# Minibinder substitutions against an Actinomycetes RidA family protein

The target was a RidA family protein from Actinomycetes.

Target sequence: MLGRVTIERSNPPALHATPGYHHVTKIRADELVMLAGQCPLQPSGELAKGGLTGQTEQVIQNILVALDAAGATPTDVVRTVIYVASPVREQLSAVWTQLNESPLAPAFTSASTLLGVAQLGFPGQLVEIDVTAAL

Starting binder: SAFMRYMVRLFDIMNDDMDFEAAEAILRAIDDEEKADRMYERLAEMRDWLEANPDEESEELAEFVERLMERLAELRQ

Co-folded model of the target and the binder:
């Protein structure tokens, strides 16, 4: 393998403290792995039950499957964007906590964005996550 | 925190099966005025959002949220 993958995560001292992500993720890599936005649909195409908590668990599992299929692991993730369909800020915090307590947790040490949105694409959908990895 | 767990459970019920009896049990577990005020505010935020974004699904959920807000107010008397 000619190139070496490097992923450098840093928090410049002039920026605010974060709850686990890094302000800057700098990479040198051979491949960029971009997942489609991962939705809380089961393999059958049905929306996962259990409200936001259950949907977030399904998205975690779907991301793990997609990363594995691409030959990547959660530590290879360099960018995430997390969309939560809720006006209640604490539900966004609850999603962040759930993600960081899951097998996907290393992914959220990268450059990450957490947003509340009015709606997502599938009926009843409460969460969606964009993931980019580097190999 | 206990409040975060109550809020998460309540909102999961709201966005899953709208089981009022299960939701009421969570409201009854709230044991101080600060937590009750916070829960009322979170429910009001949801109600206001649903009113701003009306459709058939949001109308039913808005009614459920209103019932919870009324029940919470009753429990605090």
């Amino acid at each position: 393998m000619l190139g070496r993958v490097t992923i450098e995560r840093s928090n410049p001292p002039a920026l605010h403290a974060t709850p686990g992500y890094h302000h800057v993720t700098k990479i040198r890599a051979d491949e960029l792995v971009m997942l489609a936005g991962q939705c809380p649909l089961q393999p059958s195409g049905e929306l996962a039950k259990g409200g936001l908590t259950g949907q977030t668990e399904q998205v975690i599992q779907n991301i793990l499957v997609a990363l594995d299929a691409a030959g990547a692991t959660p530590t290879d993730v360099v960018r995430t964007v997390i969309y939560v369909a809720s006006p209640v800020r604490e539900q966004l915090s609850a999603v962040w906590t759930q993600l960081n307590e899951s097998p996907l947790a290393p992914a959220f040490t990268s450059a990450s964005t957490l947003l509340g949105v009015a709606q997502l694409g599938f009926p009843g959908q409460l969460v969606e996550i964009d993931v980019t990895a580097a190999l | 925190s206990a409040f975060m767990r109550y809020m998460v459970r309540l909102f999961d019920i709201m966005n899953d099966d709208m089981d009022f009896e299960a939701a009421e049990a969570i409201l009854r577990a709230i044991d101080d005025e600060e937590k009750a005020d916070r829960m009322y505010e979170r429910l009001a935020e949801m109600r206001d959002w649903l009113e701003a974004n009306p459709d058939e699904e949001s109308e039913e959920l808005a009614e459920f949220v209103e019932r919870l807000m009324e029940r919470l107010a009753e429990l605090r008397q």

All structures and outcomes here were predicted by computation, and none was measured.

## Lysine in place of Asn15, tyrosine in place of Asp16, leucine in place of Trp49

In the starting binder, Asn15 touched the target's Leu126, Asp16 hydrogen-bonded to its Gly50 backbone, and Trp49 rested on its Pro87 and Ala118. The variant was expected to be a much weaker binder. It could not be placed reliably on the target, and no single substitution could be blamed.

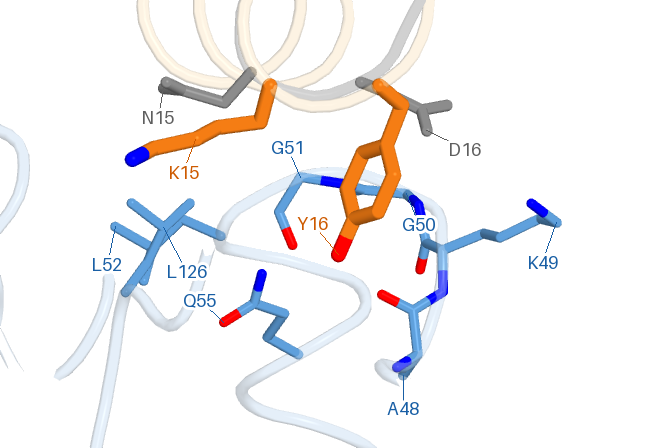
Lysine 15 and tyrosine 16, overlaid on the earlier pose near the target's Gly50 and Leu126, with old side chains gray, new ones orange and target residues blue. Dashes in these pictures mark polar contacts in a single prediction; a bond that most other predictions lack is treated as absent in the text.

## Tyrosine in place of Phe11

Phe11, in the binder's first helix, packed against the target's Val88 and Gln91. Adding a hydroxyl gave what was expected to be a far weaker binder. No dependable binding mode emerged, perhaps because the site had no room or hydrogen-bond partner for that group.

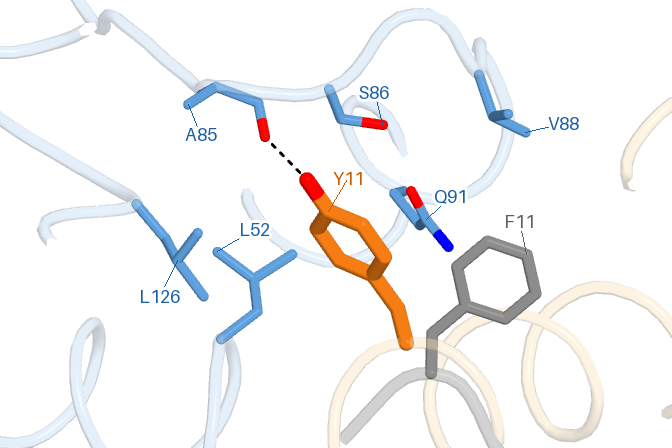
Tyrosine in place of Phe11, near the target's Val88 and Gln91.

## Alanine in place of Met4, proline in place of Asp16, tyrosine in place of Trp49

Met4 touched the target's Glu90, Asp16 bonded to its Gly50, and Trp49 covered its Pro87 and Ala118. This combination was expected to be a much weaker binder. Its position on the target was uncertain. Proline could have disturbed the first helix and removed the Gly50 bond, but its effect was not isolated.

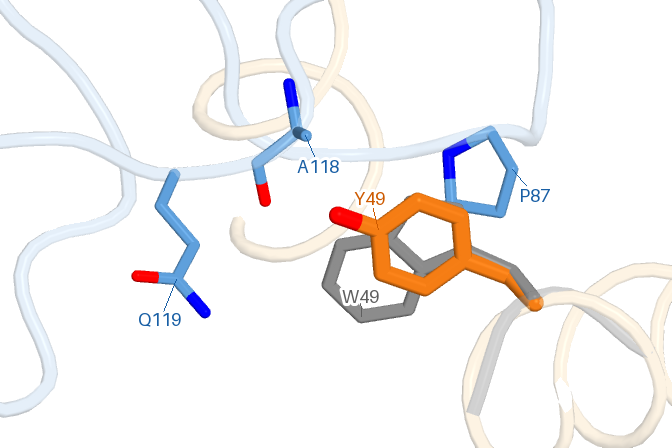
Tyrosine in place of Trp49, overlaid on the earlier pose by the target's Pro87 and Ala118.

## Glutamine in place of Asn15

Asn15, in the first helix, touched only the target's Leu126. With glutamine there, the design was expected to be a stronger binder and became the running best. Gln15 kept that contact and added hydrogen bonds to the target's Leu52 backbone and Gln91. The extra methylene probably brought the amide within reach of both.

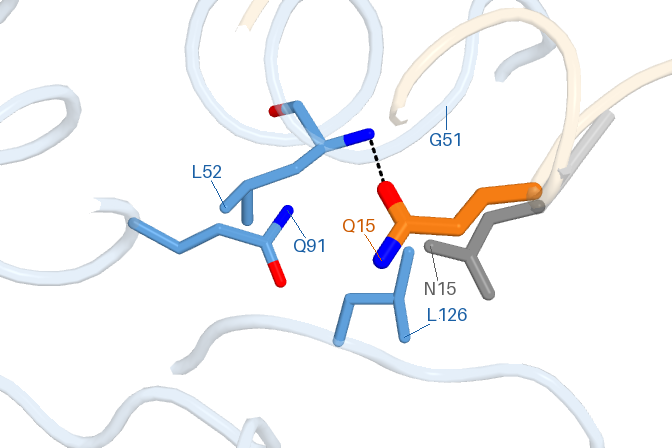
Glutamine in place of Asn15, with the target's Leu52, Gln91 and Leu126.

## Asparagine in place of Phe3

Phe3, near the binder's N-terminus, only grazed the target's Glu90. A weaker binder was expected from this substitution. Asn3 made no lasting contact, and the binder's Met4, Met7 and Asp12 each lost one. The ring may have helped seat the first helix.

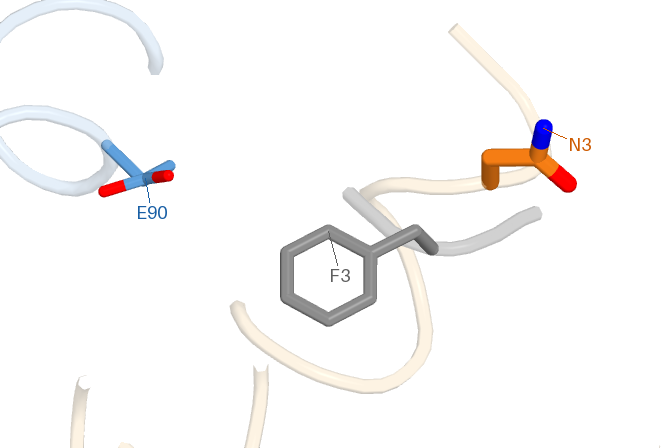
Asparagine in place of Phe3, near the target's Glu90.

## Tyrosine in place of Met46

Met46, in the third helix, lay against the target's Pro87 and Val88. The variant was expected to be a much stronger binder and took over as the running best, retaining Gln15. Tyr46 touched the same pair, while the binder's Trp49 gained the target's Ala85 and Ser86, and Phe3 settled onto the target's Glu90. A broad, rigid ring probably fitted this nonpolar loop surface better than flexible methionine.

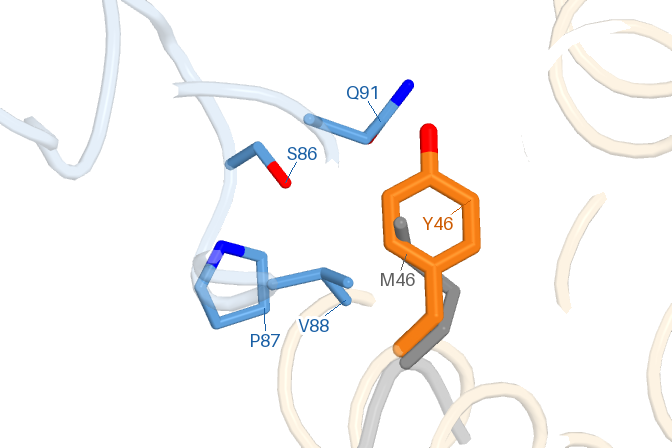
Tyrosine in place of Met46, beside the target's Pro87 and Val88.

## Serine in place of Trp49

Trp49, in the third helix, now spanned the target's Ala85, Ser86, Pro87 and Ala118. The serine variant was expected to be a far weaker binder. Ser49 reached only Pro87, and Tyr46 slipped off the target's Val88. Serine was presumably too small to cover the patch.

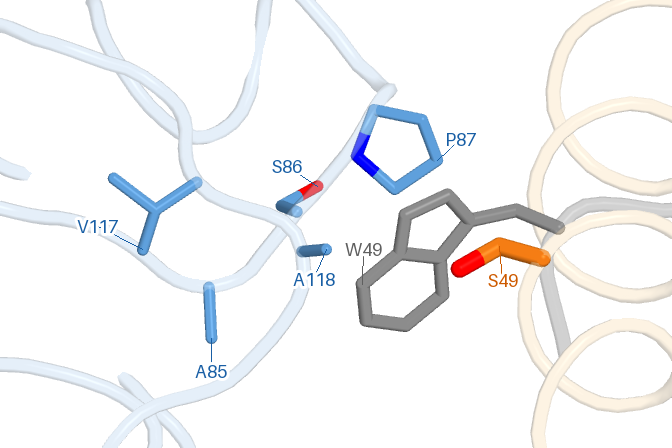
Serine in place of Trp49, with the target's Ala85, Ser86, Pro87 and Ala118.

## Valine in place of Met7

Met7, in the first helix, packed on the target's Glu90 and Gln91. Predicted binding was about the same with valine, and the running best stood. Val7 kept only Glu90, Met4 moved from there to the target's Ser93, and Tyr46 lost the target's Val88. A smaller nonpolar group apparently sufficed.

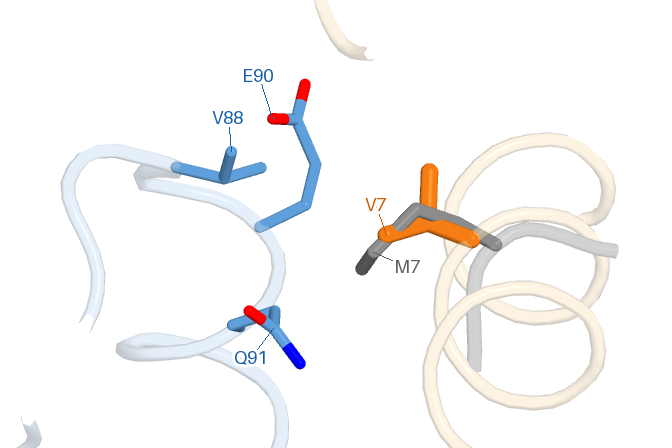
Valine in place of Met7, beside the target's Glu90 and Gln91.

## Methionine in place of Gln15, glutamate in place of Asp16, phenylalanine in place of Trp49

Gln15 bonded to the target's Leu52 and Gln91, Asp16 met its Lys49 and Gly50, and Trp49 covered its Ala85 to Pro87 and Ala118. Together the substitutions made what was expected to be a much weaker binder. No trustworthy complex was predicted. Methionine could not reproduce the amide's hydrogen bonds, though either other change might also have contributed.

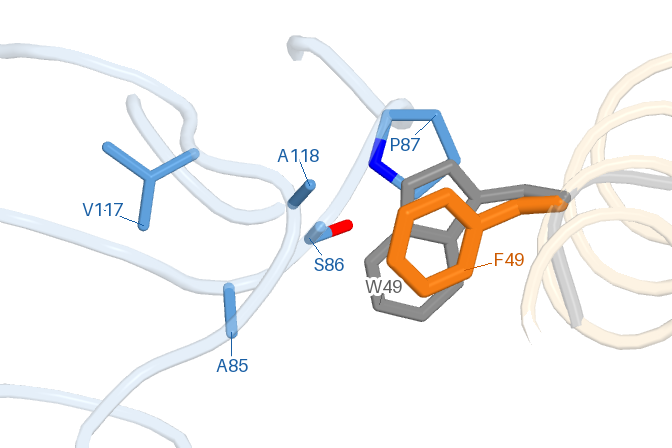
Phenylalanine in place of Trp49, overlaid on the earlier pose near the target's Pro87 and Ala118.

## Tryptophan in place of Phe3, leucine in place of Glu45, leucine in place of Asn53

Phe3 touched the target's Glu90, and Glu45, in the third helix, its Pro87. Asn53, in a binder loop, brushed the target's Ala118 and Gln119. This variant was expected to be a stronger binder, so all three substitutions entered the running best. Trp3 stayed on Glu90, Leu45 reached both Pro87 and Val88, and Leu53 packed on Gln119. Added nonpolar surface may have helped, but the credit could not be divided.

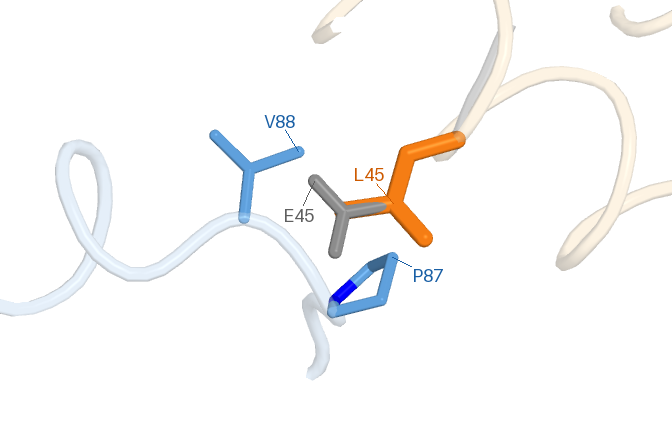
Leucine in place of Glu45, by the target's Pro87 and Val88.

## Glutamate in place of Arg42

From the third helix, Arg42 packed on the target's Val88 and Glu90 and formed a salt bridge with the latter. The charge-reversed design was expected to be a weaker binder. Glu42 sat close to Glu90, probably turning attraction into repulsion.

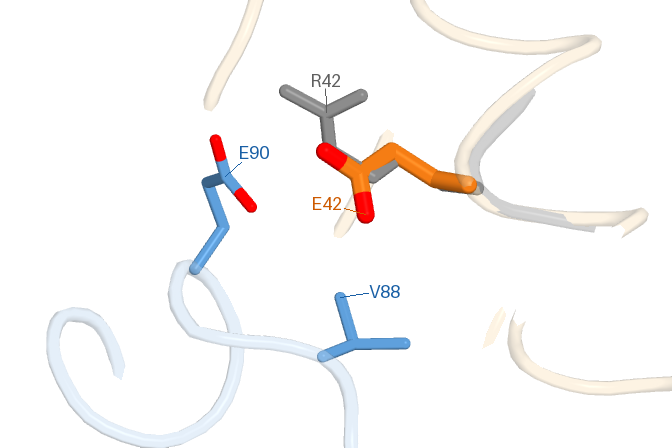
Glutamate in place of Arg42, near the target's Val88 and Glu90.

## Lysine in place of Leu45

Leu45 rested on the target's Pro87 and Val88. Lysine was expected to leave binding roughly unchanged, and leucine was retained. Lys45 touched only Pro87, suggesting that the Val88 contact mattered little here and that lysine's aliphatic stem was enough.

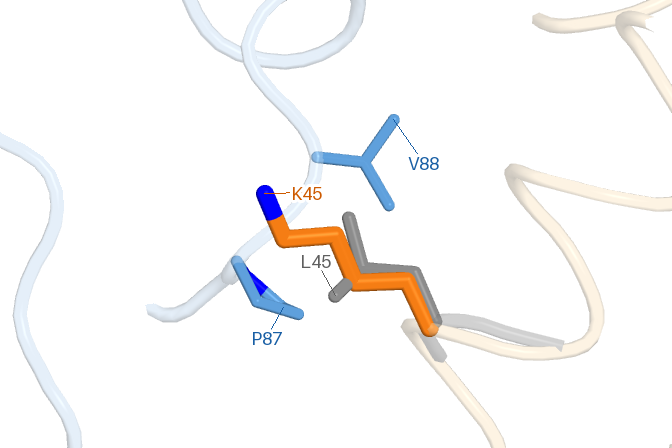
Lysine in place of Leu45, by the target's Pro87 and Val88.

## Asparagine in place of Tyr46

Tyr46 covered the target's Pro87 and Val88. A much weaker binder was expected with asparagine. Asn46 scarcely reached them, Gln15 lost its bond to the target's Gln91, and Trp3 and Arg38 lost their hold on the target's Glu90. The ring seemed to support the wider interface in a way a short polar group could not.

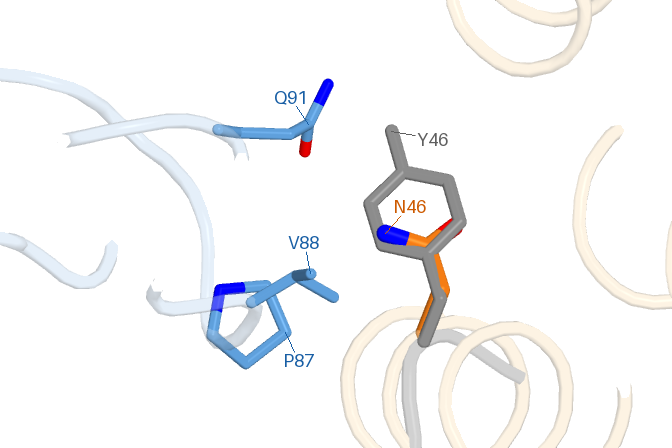
Asparagine in place of Tyr46, with the target's Pro87, Val88 and Gln91.

## Tyrosine in place of Trp3, asparagine in place of Met7, isoleucine in place of Phe11

Along the first helix, Trp3 touched the target's Glu90, Met7 its Glu90 and Gln91, and Phe11 its Val88 and Gln91. The resulting design was expected to be a far weaker binder. It had no well-defined placement. Reshaping three successive turns may have spoiled the packing face, but the individual effects stayed unknown.

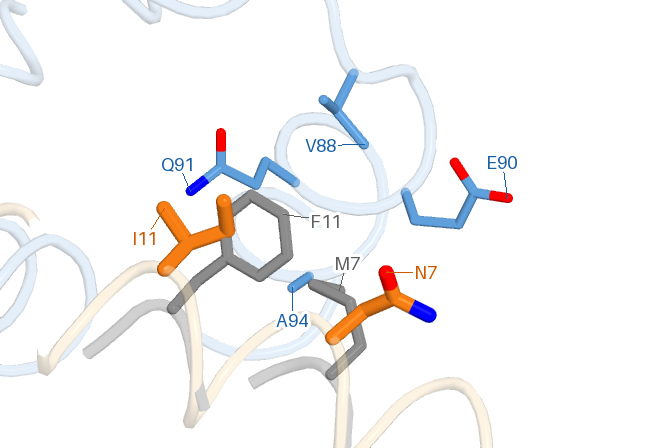
Isoleucine in place of Phe11 and asparagine in place of Met7, near the target's Val88, Glu90 and Gln91.

## Tyrosine in place of Arg42

Arg42 paired with the target's Glu90 and touched its Val88. The tyrosine variant was expected to be a weaker binder. Tyr42 packed on both and hydrogen-bonded to Glu90, but the binder's Trp3, Met4 and Arg38 lost their contacts with that glutamate. Taken with the Glu42 result, this suggested that the positive charge mattered.

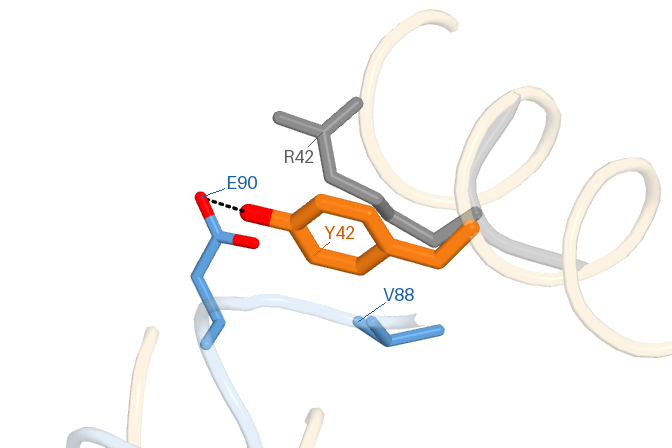
Tyrosine in place of Arg42, beside the target's Val88 and Glu90.

## Tyrosine in place of Trp49

Trp49 lay across the target's Ala85, Ser86, Pro87 and Ala118. Tyrosine was expected to give a comparable binder, and the running best kept tryptophan. Tyr49 held Pro87 and Ala118 and hydrogen-bonded to the Ala118 backbone, which may have offset its smaller footprint.

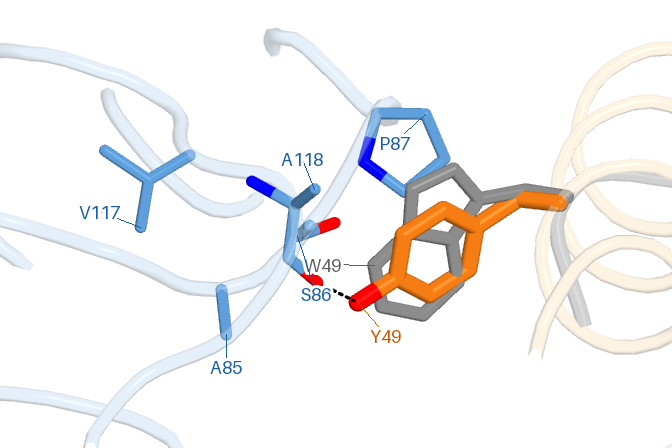
Tyrosine in place of Trp49, with the target's Pro87 and Ala118.

## Glutamate in place of Met7

Met7 lay against the target's Glu90 and Gln91. With glutamate, the design was expected to be a much weaker binder. Glu7 brought a negative charge next to Glu90, which lost its contacts with the binder's Trp3, Met4 and Arg38. Since valine was tolerated, repulsion was a likelier cause than the loss of methionine.

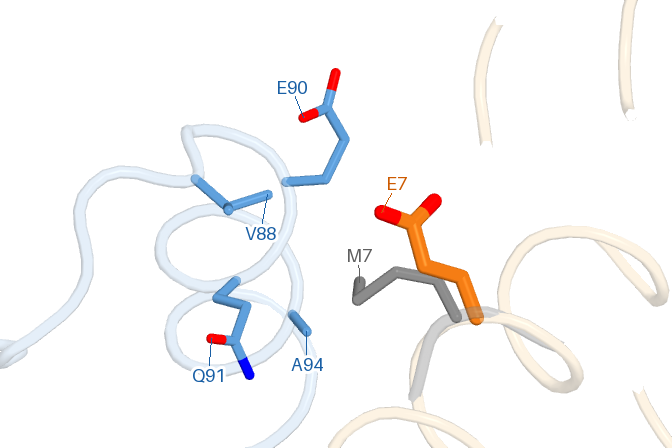
Glutamate in place of Met7, near the target's Glu90 and Gln91.

## The final design

The best design overall carried Trp3, Gln15, Leu45, Tyr46 and Leu53. It was expected to be a much stronger binder than the start, with a confidently modelled interface.

Final binder: SAWMRYMVRLFDIMQDDMDFEAAEAILRAIDDEEKADRMYERLALYRDWLEALPDEESEELAEFVERLMERLAELRQ

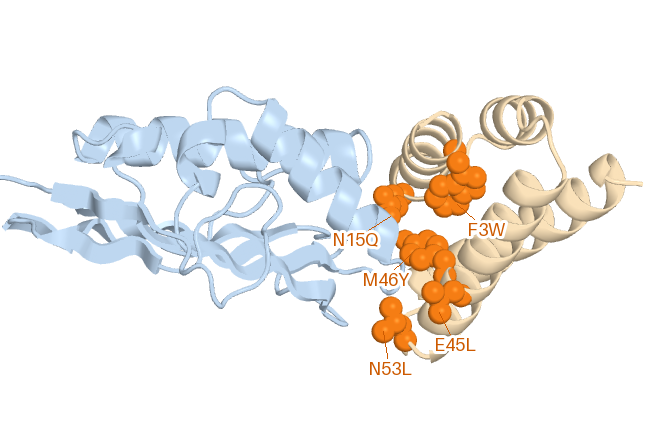
The final complex, with the target pale blue, the binder pale orange and side chains differing from the start as orange spheres.

## What the target wanted from a binder

Over the target's Pro87 and Val88, the predictions favored aromatic side chains: phenylalanine at binder position 11, tyrosine at 46, and tryptophan or tyrosine at 49, reaching the target's Ala118. Position 45 accepted leucine or lysine.

Around the target's Glu90, they favored arginine at 42, an aromatic ring at 3, and methionine or valine at 7. Near the target's Leu52 and Gln91, glutamine at 15 supplied two hydrogen bonds. The binder's Asp12 and Asp16 bonded to the target's Gly50 to Thr53 stretch, and Arg38 paired with its Glu90, although none of the three was varied alone.

The predictions argued against glutamate at 7 or 42, tyrosine at 11 or 42, and small polar residues at 3, 46 or 49.